# Edits to a nanobody directed at a Leptolyngbya DUF2605 protein

Target, a DUF2605 domain-containing protein from unclassified Leptolyngbya: MAVMFFPEPSNVPEQPLVQTILEPLLDNFQYWFNEATVLLTAPESNCLDVDNRRTLIERIRVAEKEVATVRVLLAATDGQAGIEPLMVRDWHHLVAQYWQVARQVRQTNYSIQPGDDST

Starting binder, a 124-residue nanobody: QVQLVESGGGSVQAGGSLRLSCAASGSTSSINAMAWFRQAPGKGREGVAVIQFDIYYADAVKGRFTISQDNAKNTLYLQMNSLKPEDTAMYYCAAAFLFLRPADVFKPELYQYWGQGTQVTVSS

Structure prediction before any mutation:
Amino acid sequence: MAVMFFPEPSNVPEQPLVQTILEPLLDNFQYWFNEATVLLTAPESNCLDVDNRRTLIERIRVAEKEVATVRVLLAATDGQAGIEPLMVRDWHHLVAQYWQVARQVRQTNYSIQPGDDST
Amino acid sequence: QVQLVESGGGSVQAGGSLRLSCAASGSTSSINAMAWFRQAPGKGREGVAVIQFDIYYADAVKGRFTISQDNAKNTLYLQMNSLKPEDTAMYYCAAAFLFLRPADVFKPELYQYWGQGTQVTVSS
């Protein structure tokens, strides 16, 4: 689900445009992957199924390494390094999945009160 | 390609209410943030309310305005209550494909799609 459509298939002179679009994209994904790691390793996430939480944490950590790798390659190649659209699509789905899980954790923790007399 | 069309603007007396709507069409499944911005005469475009993972409000409208969206996820609303003359502005619907950091949600330069705006005028 990459939204960075380039209407022209020419690389001359496209390097500044790639850096302009790709750097904010990487920053945004890094932010949300950091947020996901914090939540999924915190006690608040103990309400989640153990296997599902573990799988999501592992997927996030792999994605963080992928972002870091792309960032290093982009810097080393003066913006010549490409990024696979499927990778960005996978990152996008991963953040969306994290948001769904984070809403569940938030709702569960805010709904739990001492002396709850559930029926 | 996303198209945004606002409606519901108009003139109202101070203390009144209006409900703005923004119909989104096109590739809407790729939208991750939707927002209302406004521009008063002599001012820049400022954020009013944003819905993404969380909902965010400008301090000036907290408690008076409510952002929401349809379950179909193609229509964004802004319920504006207790309107003041200071709320007079052109109101714009905006959408972003990026997952915005909370510090960035009111930055208009990070939104890729914009409606043409709907005028809200609040008289004393």
């Amino acid at each position: 689900m990459a939204v960075m459509f380039f209407p022209e298939p020419s690389n001359v002179p496209e390097q500044p445009l790639v850096q302009t679009i790709l750097e904010p994209l990487l920053d945004n994904f890094q932010y949300w992957f950091n947020e996901a790691t914090v939540l999924l390793t915190a006690p608040e996430s103990n309400c989640l199924d153990v296997d599902n939480r573990r799988t999501l944490i592992e997927r996030i950590r792999v994605a963080e390494k992928e972002v870091a790798t792309v960032r290093v390659l982009l810097a080393a190649t003066d913006g010549q390094a490409g990024i696979e659209p499927l990778m960005v699509r996978d990152w996008h789905h991963l953040v969306a999945q994290y948001w769904q899980v984070a809403r569940q954790v938030r709702q569960t923790n805010y709904s739990i009160q001492p002396g709850d007399d559930s029926t | 390609q996303v198209q945004l069309v606002e409606s519901g603007g108009g003139s109202v007396q101070a203390g009144g209410s209006l409900r703005l709507s923004c119909a989104a069409s096109g590739s809407t499944s790729s939208i991750n943030a939707m927002a209302w911005f406004r521009q008063a005469p002599g001012k820049g475009r400022e954020g009013v309310a944003v819905i993404q993972f969380d909902i965010y409000y400008a301090d000036a409208v907290k408690g008076r305005f409510t952002i929401s969206q349809d379950n179909a996820k193609n229509t964004l609303y802004l319920q504006m209550n207790s309107l003041k003359p200071e709320d007079t502005a052109m109101y714009y619907c905006a959408a972003a494909f990026l997952f915005l950091r909370p510090a960035d949600v009111f930055k208009p330069e990070l939104y890729q799609y914009w409606g043409q705006g709907t005028q809200v005028t609040v008289s004393s």

The site was a helical surface rich in aromatic residues. The binder's CDR3 loop lay against target Leu25, Phe29, Tyr31, Trp32, His92, Val95 and Trp99. CDR1 hydrogen-bonded to target His92, and CDR2 reached target Trp99, Ala102, Arg103 and Arg106. Numbering is sequential along each chain and follows no antibody scheme.

All structures and binding changes were computed from predicted interfaces, and none was measured. Each mutant carried a pair of binder edits made on the template, the best design at that point.

## Threonine in place of both Ser30 and Asp54

Introduced into the template, the threonines produced no net change in predicted binding and were not kept. Position 30 in CDR1 made no stable contact in either form. CDR2 lost the salt bridge from Asp54 to target Arg106 and the pose moved, suggesting that this bridge was dispensable.

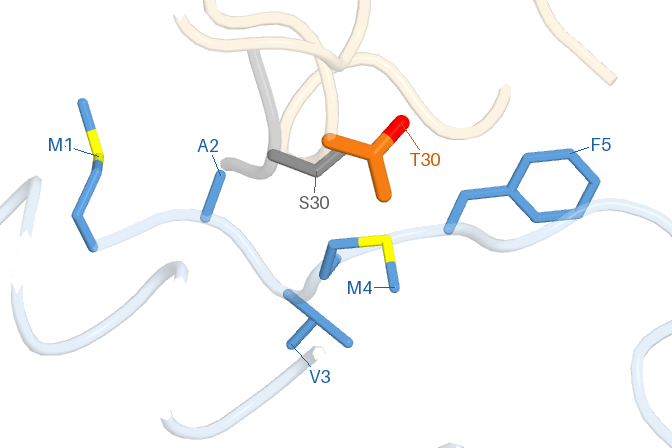
Threonine (orange) in place of Ser30 (gray), with target Met1 to Phe5 (blue). Here and below, any dashes link polar atoms that lie close in one sampled model; only those that persist from model to model count as bonds in the text.

## Tryptophan in place of Phe53, leucine in place of Phe99

This mutant was predicted to perform worse than the template. In an altered pose, binder Trp53 retained target Trp99 but lost Ala102, Arg103 and Arg106. Binder Leu99 gained a backbone hydrogen bond to target Asn28 but lost Phe29, His92 and Trp99. Reduced packing in either loop could have been responsible.

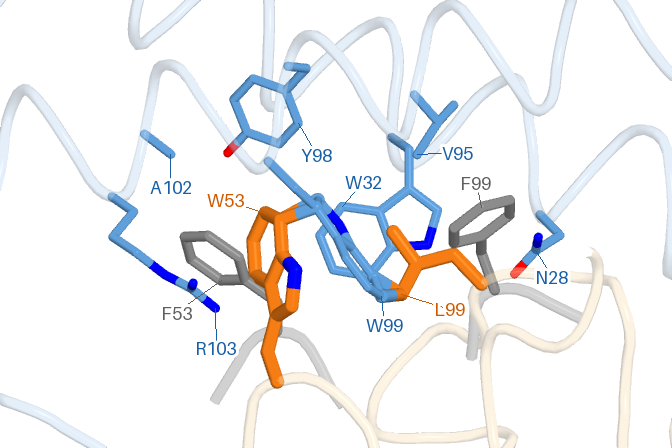
Tryptophan in place of Phe53 and leucine in place of Phe99, with target Trp32, Val95 and Trp99.

## Tyrosine in place of Leu98, proline in place of Phe99

These CDR3 edits were a predicted improvement and entered the template. Leu98 had touched only target Leu25, whereas the larger tyrosine also reached Phe29 and Val88. Proline kept target Phe29, Trp32, Val95 and Trp99, giving up His92 and a backbone hydrogen bond to Trp32. Binder Asn32 and Phe53 also gained packing. Broader hydrophobic coverage or a stiffer loop may have helped, but the edits were not tested apart.

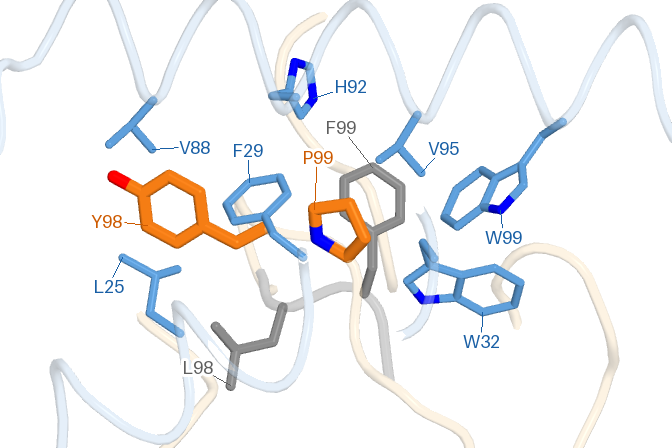
Tyrosine in place of Leu98 and proline in place of Phe99, with target Leu25, Phe29, Trp32 and Val88.

## Histidine in place of Phe53, phenylalanine in place of Arg101

When the binder took on these edits, its modelled engagement was enhanced, and both were carried forward. His53 kept only target Trp32 and Trp99. Phe101 preserved arginine's contacts with target Asp27, Asn28 and Tyr31, apart from a salt bridge to Asp27, and added packing against Asn28.

The binder repositioned, gaining contacts from Ser30 and Asn32 to target His92 and from Phe97 to target Leu25. Its contact with target Val88 and salt bridge to Arg106 disappeared. The new packing and hydrogen bonding apparently outweighed the lost charge pairs, although neither edit could be credited alone.

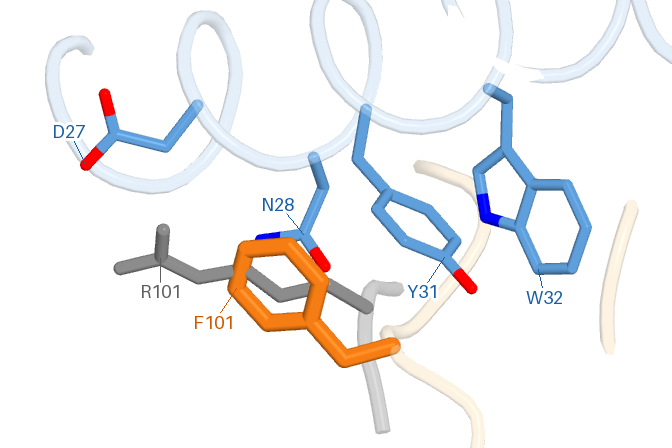
Phenylalanine in place of Arg101, with target Asp27, Asn28, Tyr31 and Trp32.

## Leucine in place of Gln52, tryptophan in place of Tyr113

In the template, these edits produced a loss in predicted binding. Leu52 added target Trp32 and Arg103 to the existing Trp99 contact, while CDR3 Trp113 lost tyrosine's contact with target Val3. The shifted pose restored the salt bridge to target Arg106 but separated binder Ser30 from target His92 and binder Tyr98 from target Phe29. Gains in CDR2 seemingly failed to offset losses in the other loops.

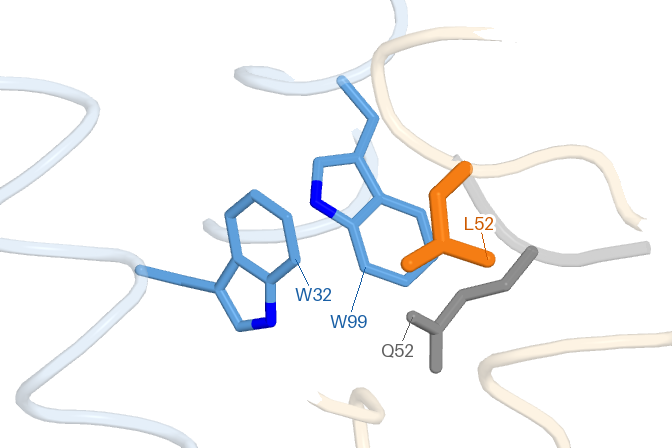
Leucine in place of Gln52, with target Trp32 and Trp99.

## Proline in place of Ile31, methionine in place of Leu100

Against the target, this form was computed to perform far worse than the template. Met100 preserved the backbone hydrogen bond to target Trp32, while Pro31 lost a marginal contact with target His92. As the binder moved, its Ser30 and Asn32 lost some of their hold on that histidine, and Phe97 left target Leu25. Proline may have distorted CDR1, though methionine could also have contributed.

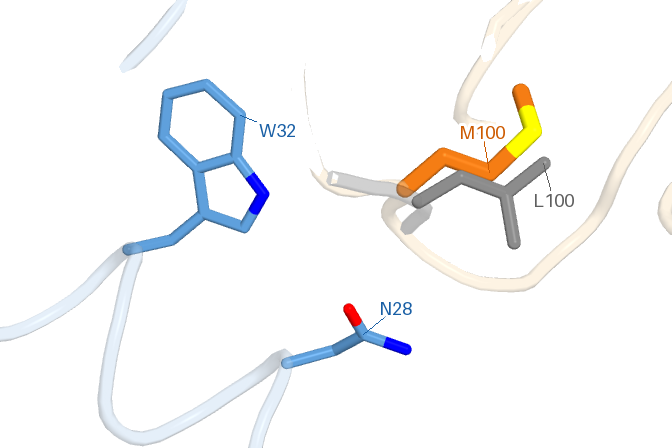
Methionine in place of Leu100, with target Asn28 and Trp32.

## Lysine in place of Phe101, aspartate in place of Pro102

The charged pair was a predicted setback. Lys101 kept target Tyr31 but lost Asp27 and Asn28. Asp102 only grazed target Trp32, where proline had rested against both Tyr31 and Trp32. CDR1 contacts with target His92 also dwindled as the pose changed. Charged groups are costly to remove from water and probably suited this aromatic patch poorly.

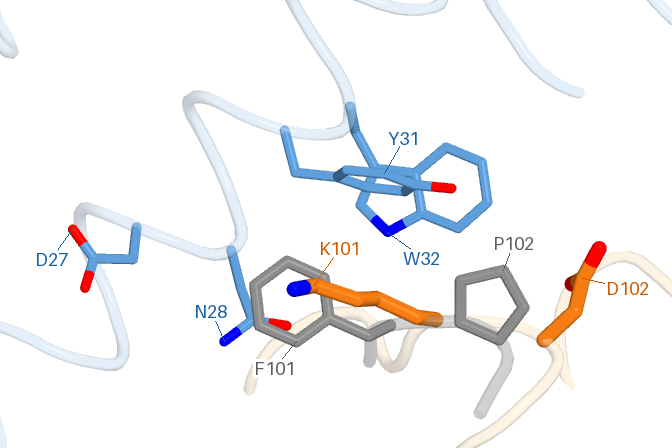
Lysine in place of Phe101 and aspartate in place of Pro102, with target Asp27, Asn28, Tyr31 and Trp32.

## Glycine in place of Gln52, aspartate in place of Phe97

With these edits, engagement was expected to be severely impaired. The mutant could not be placed reliably, so its contacts were unknown. Gln52 had lain against target Trp99, and Phe97 against target Ala2 and Leu25. Removing one side chain and charging the other plausibly undermined that packing.

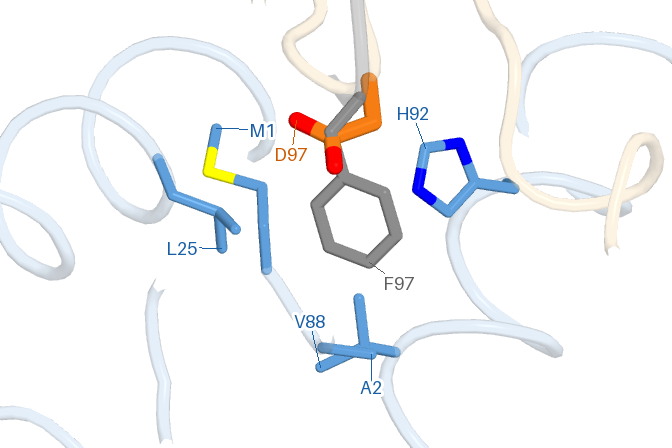
Aspartate in place of Phe97, overlaid on the template's pose, with target Ala2, Leu25 and His92.

## Lysine in place of Ile31, glycine in place of Asp54

Introducing these edits produced a large loss in computed binding. No dependable pose emerged. Ile31 had only brushed target His92 and Asp54 had no stable partner, so the contacts did not explain the result.

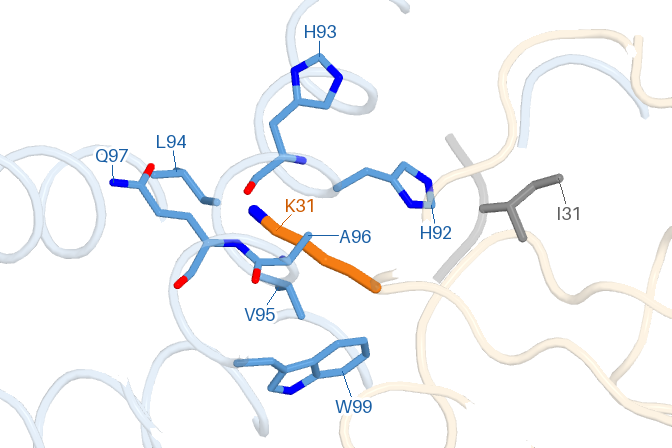
Lysine in place of Ile31, overlaid on the template's pose, with target His92, Ala96 and Trp99.

## Glutamate in place of Asn32, serine in place of Ile55

This form performed far worse than the template in the predictions, and its placement was uncertain. Binder Asn32 had hydrogen-bonded to target His92, including its backbone, and touched Trp99, whereas Ile55 in CDR2 had no lasting contact. The longer, charged glutamate may have disrupted those bonds, although a structural role for Ile55 remained possible.

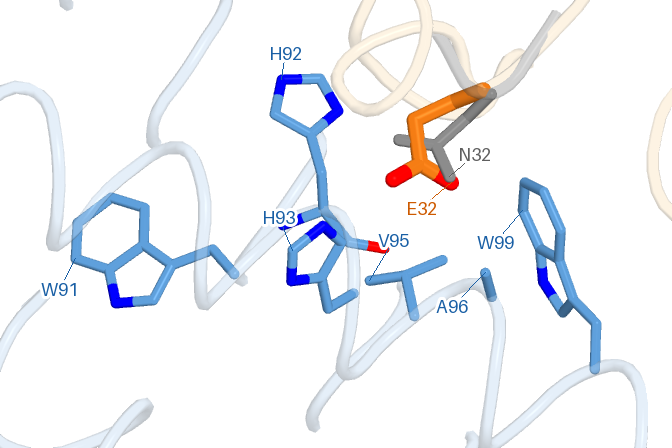
Glutamate in place of Asn32, overlaid on the template's pose, with target His92, Val95 and Trp99.

## Tryptophan in place of Phe97, arginine in place of Pro102

These edits were a major predicted setback and left the pose unresolved. Tryptophan may have been too bulky for phenylalanine's place beside target Ala2 and Leu25. Alternatively, flexible, charged arginine may have substituted poorly for the compact proline against target Tyr31 and Trp32.

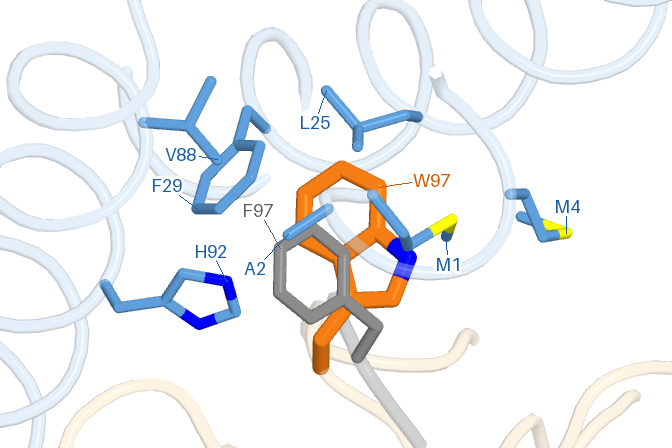
Tryptophan in place of Phe97, overlaid on the template's pose, with target Ala2, Leu25 and His92.

## Glutamine in place of both Ser29 and Ser30

Once the binder took on the glutamines, its modelled engagement was greatly impaired, with no reliable placement. Ser29 had skimmed target Arg89, His92 and His93, and Ser30 had met target His92 through packing and a backbone hydrogen bond. This close approach may have left little room for longer side chains.

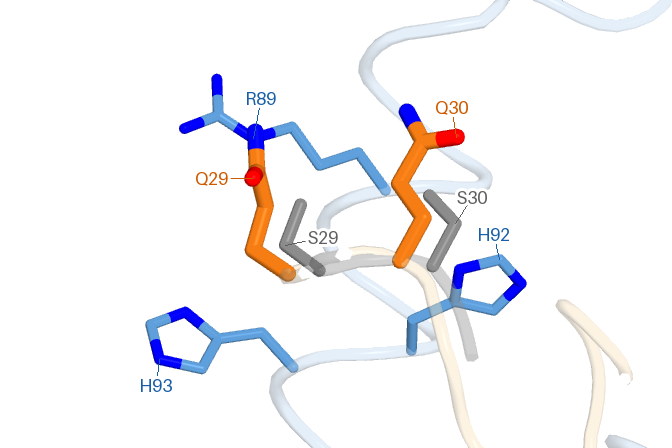
Glutamine in place of Ser29 and Ser30, with target Arg89, His92 and His93.

## Serine in place of Gln52, leucine in place of Tyr98

Added to the template, these edits left predicted binding about the same and were not retained. Leu98 kept target Leu25 but lost Pro24, Asn28 and Phe29. Ser52 kept target Trp99 and gained a backbone hydrogen bond to Arg103. The repositioned binder traded some contacts with target His92 for new ones with Val95, Trp99 and Arg106, and the changes appeared to cancel.

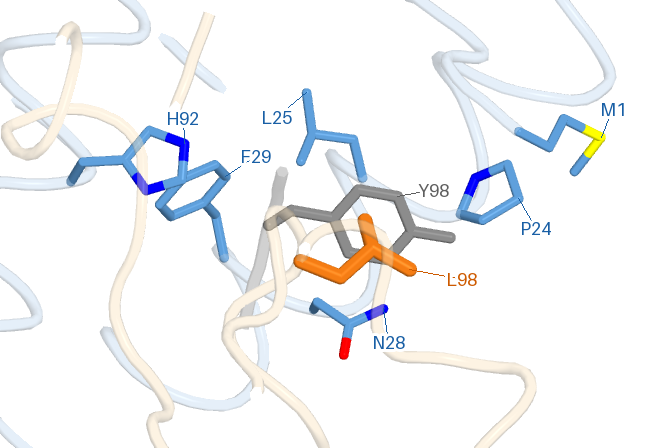
Leucine in place of Tyr98, with target Pro24, Leu25, Asn28 and Phe29.

## Asparagine in place of Tyr98, tryptophan in place of Leu100

This mutant was predicted to fare far worse than the template, and its pose was indeterminate. Small, polar asparagine probably covered target Pro24, Leu25 and Phe29 less well than tyrosine had. Tryptophan's bulk may also have disturbed the backbone hydrogen bond from position 100 to target Trp32.

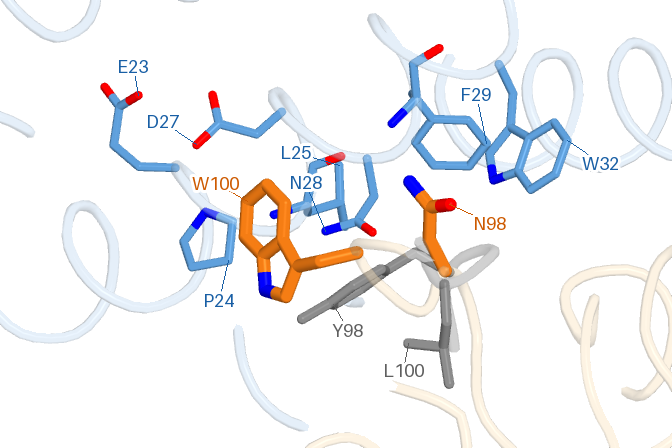
Asparagine in place of Tyr98 and tryptophan in place of Leu100, overlaid on the template's pose, with target Leu25, Phe29 and Trp32.

## Leucine in place of Tyr98, arginine in place of Phe101

These reversions were a large computed setback. Leu98 again touched only target Leu25. Arg101 still met target Asp27, Asn28 and Tyr31, but the binder shifted and CDR1 lost contacts with target His92. The earlier tolerance of Leu98 cast suspicion on arginine, although Ser52 might have compensated for leucine in that mutant.

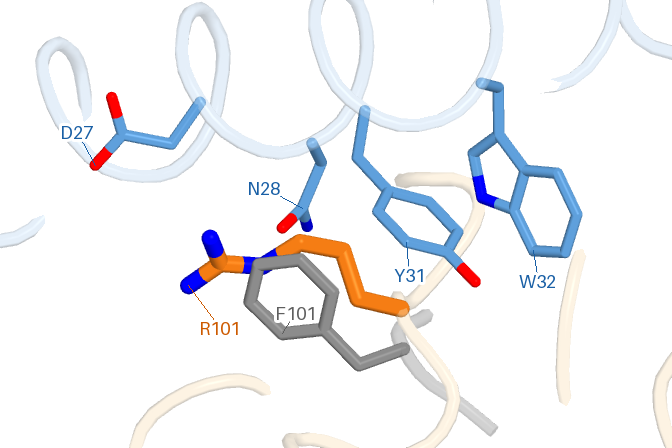
Arginine in place of Phe101, with target Asp27, Asn28, Tyr31 and Trp32.

## The retained edits and the target's preferences

Best design: QVQLVESGGGSVQAGGSLRLSCAASGSTSSINAMAWFRQAPGKGREGVAVIQHDIYYADAVKGRFTISQDNAKNTLYLQMNSLKPEDTAMYYCAAAFYPLFPADVFKPELYQYWGQGTQVTVSS

This design carried His53, Tyr98, Pro99 and Phe101. It was predicted to bind far better than the starting nanobody, with moderate confidence in the interface.

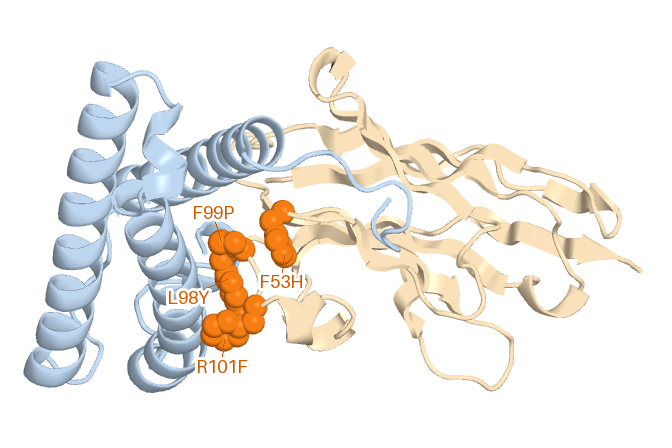
The final complex, with the target pale blue, the binder pale orange and side chains differing from the start as orange spheres.

The predictions favored an uncharged, ring-rich stretch of CDR3: Phe97 and Tyr98 around target Leu25, Pro99 among target Phe29, Trp32, Val95 and Trp99, and Phe101 and Pro102 against target Tyr31, with Leu100 making a backbone hydrogen bond to target Trp32. They also favored small polar residues in CDR1, with Ser30 and Asn32 holding target His92. In CDR2, Gln52 and His53 covered target Trp99, and no salt bridge appeared necessary.

Disfavored mutants introduced charge at binder positions 31, 32, 97, 101 or 102, added bulk at 29, 30, 97 or 100, or placed proline at 31 or asparagine at 98. Because the edits came in pairs, each of these single-position preferences remained an inference.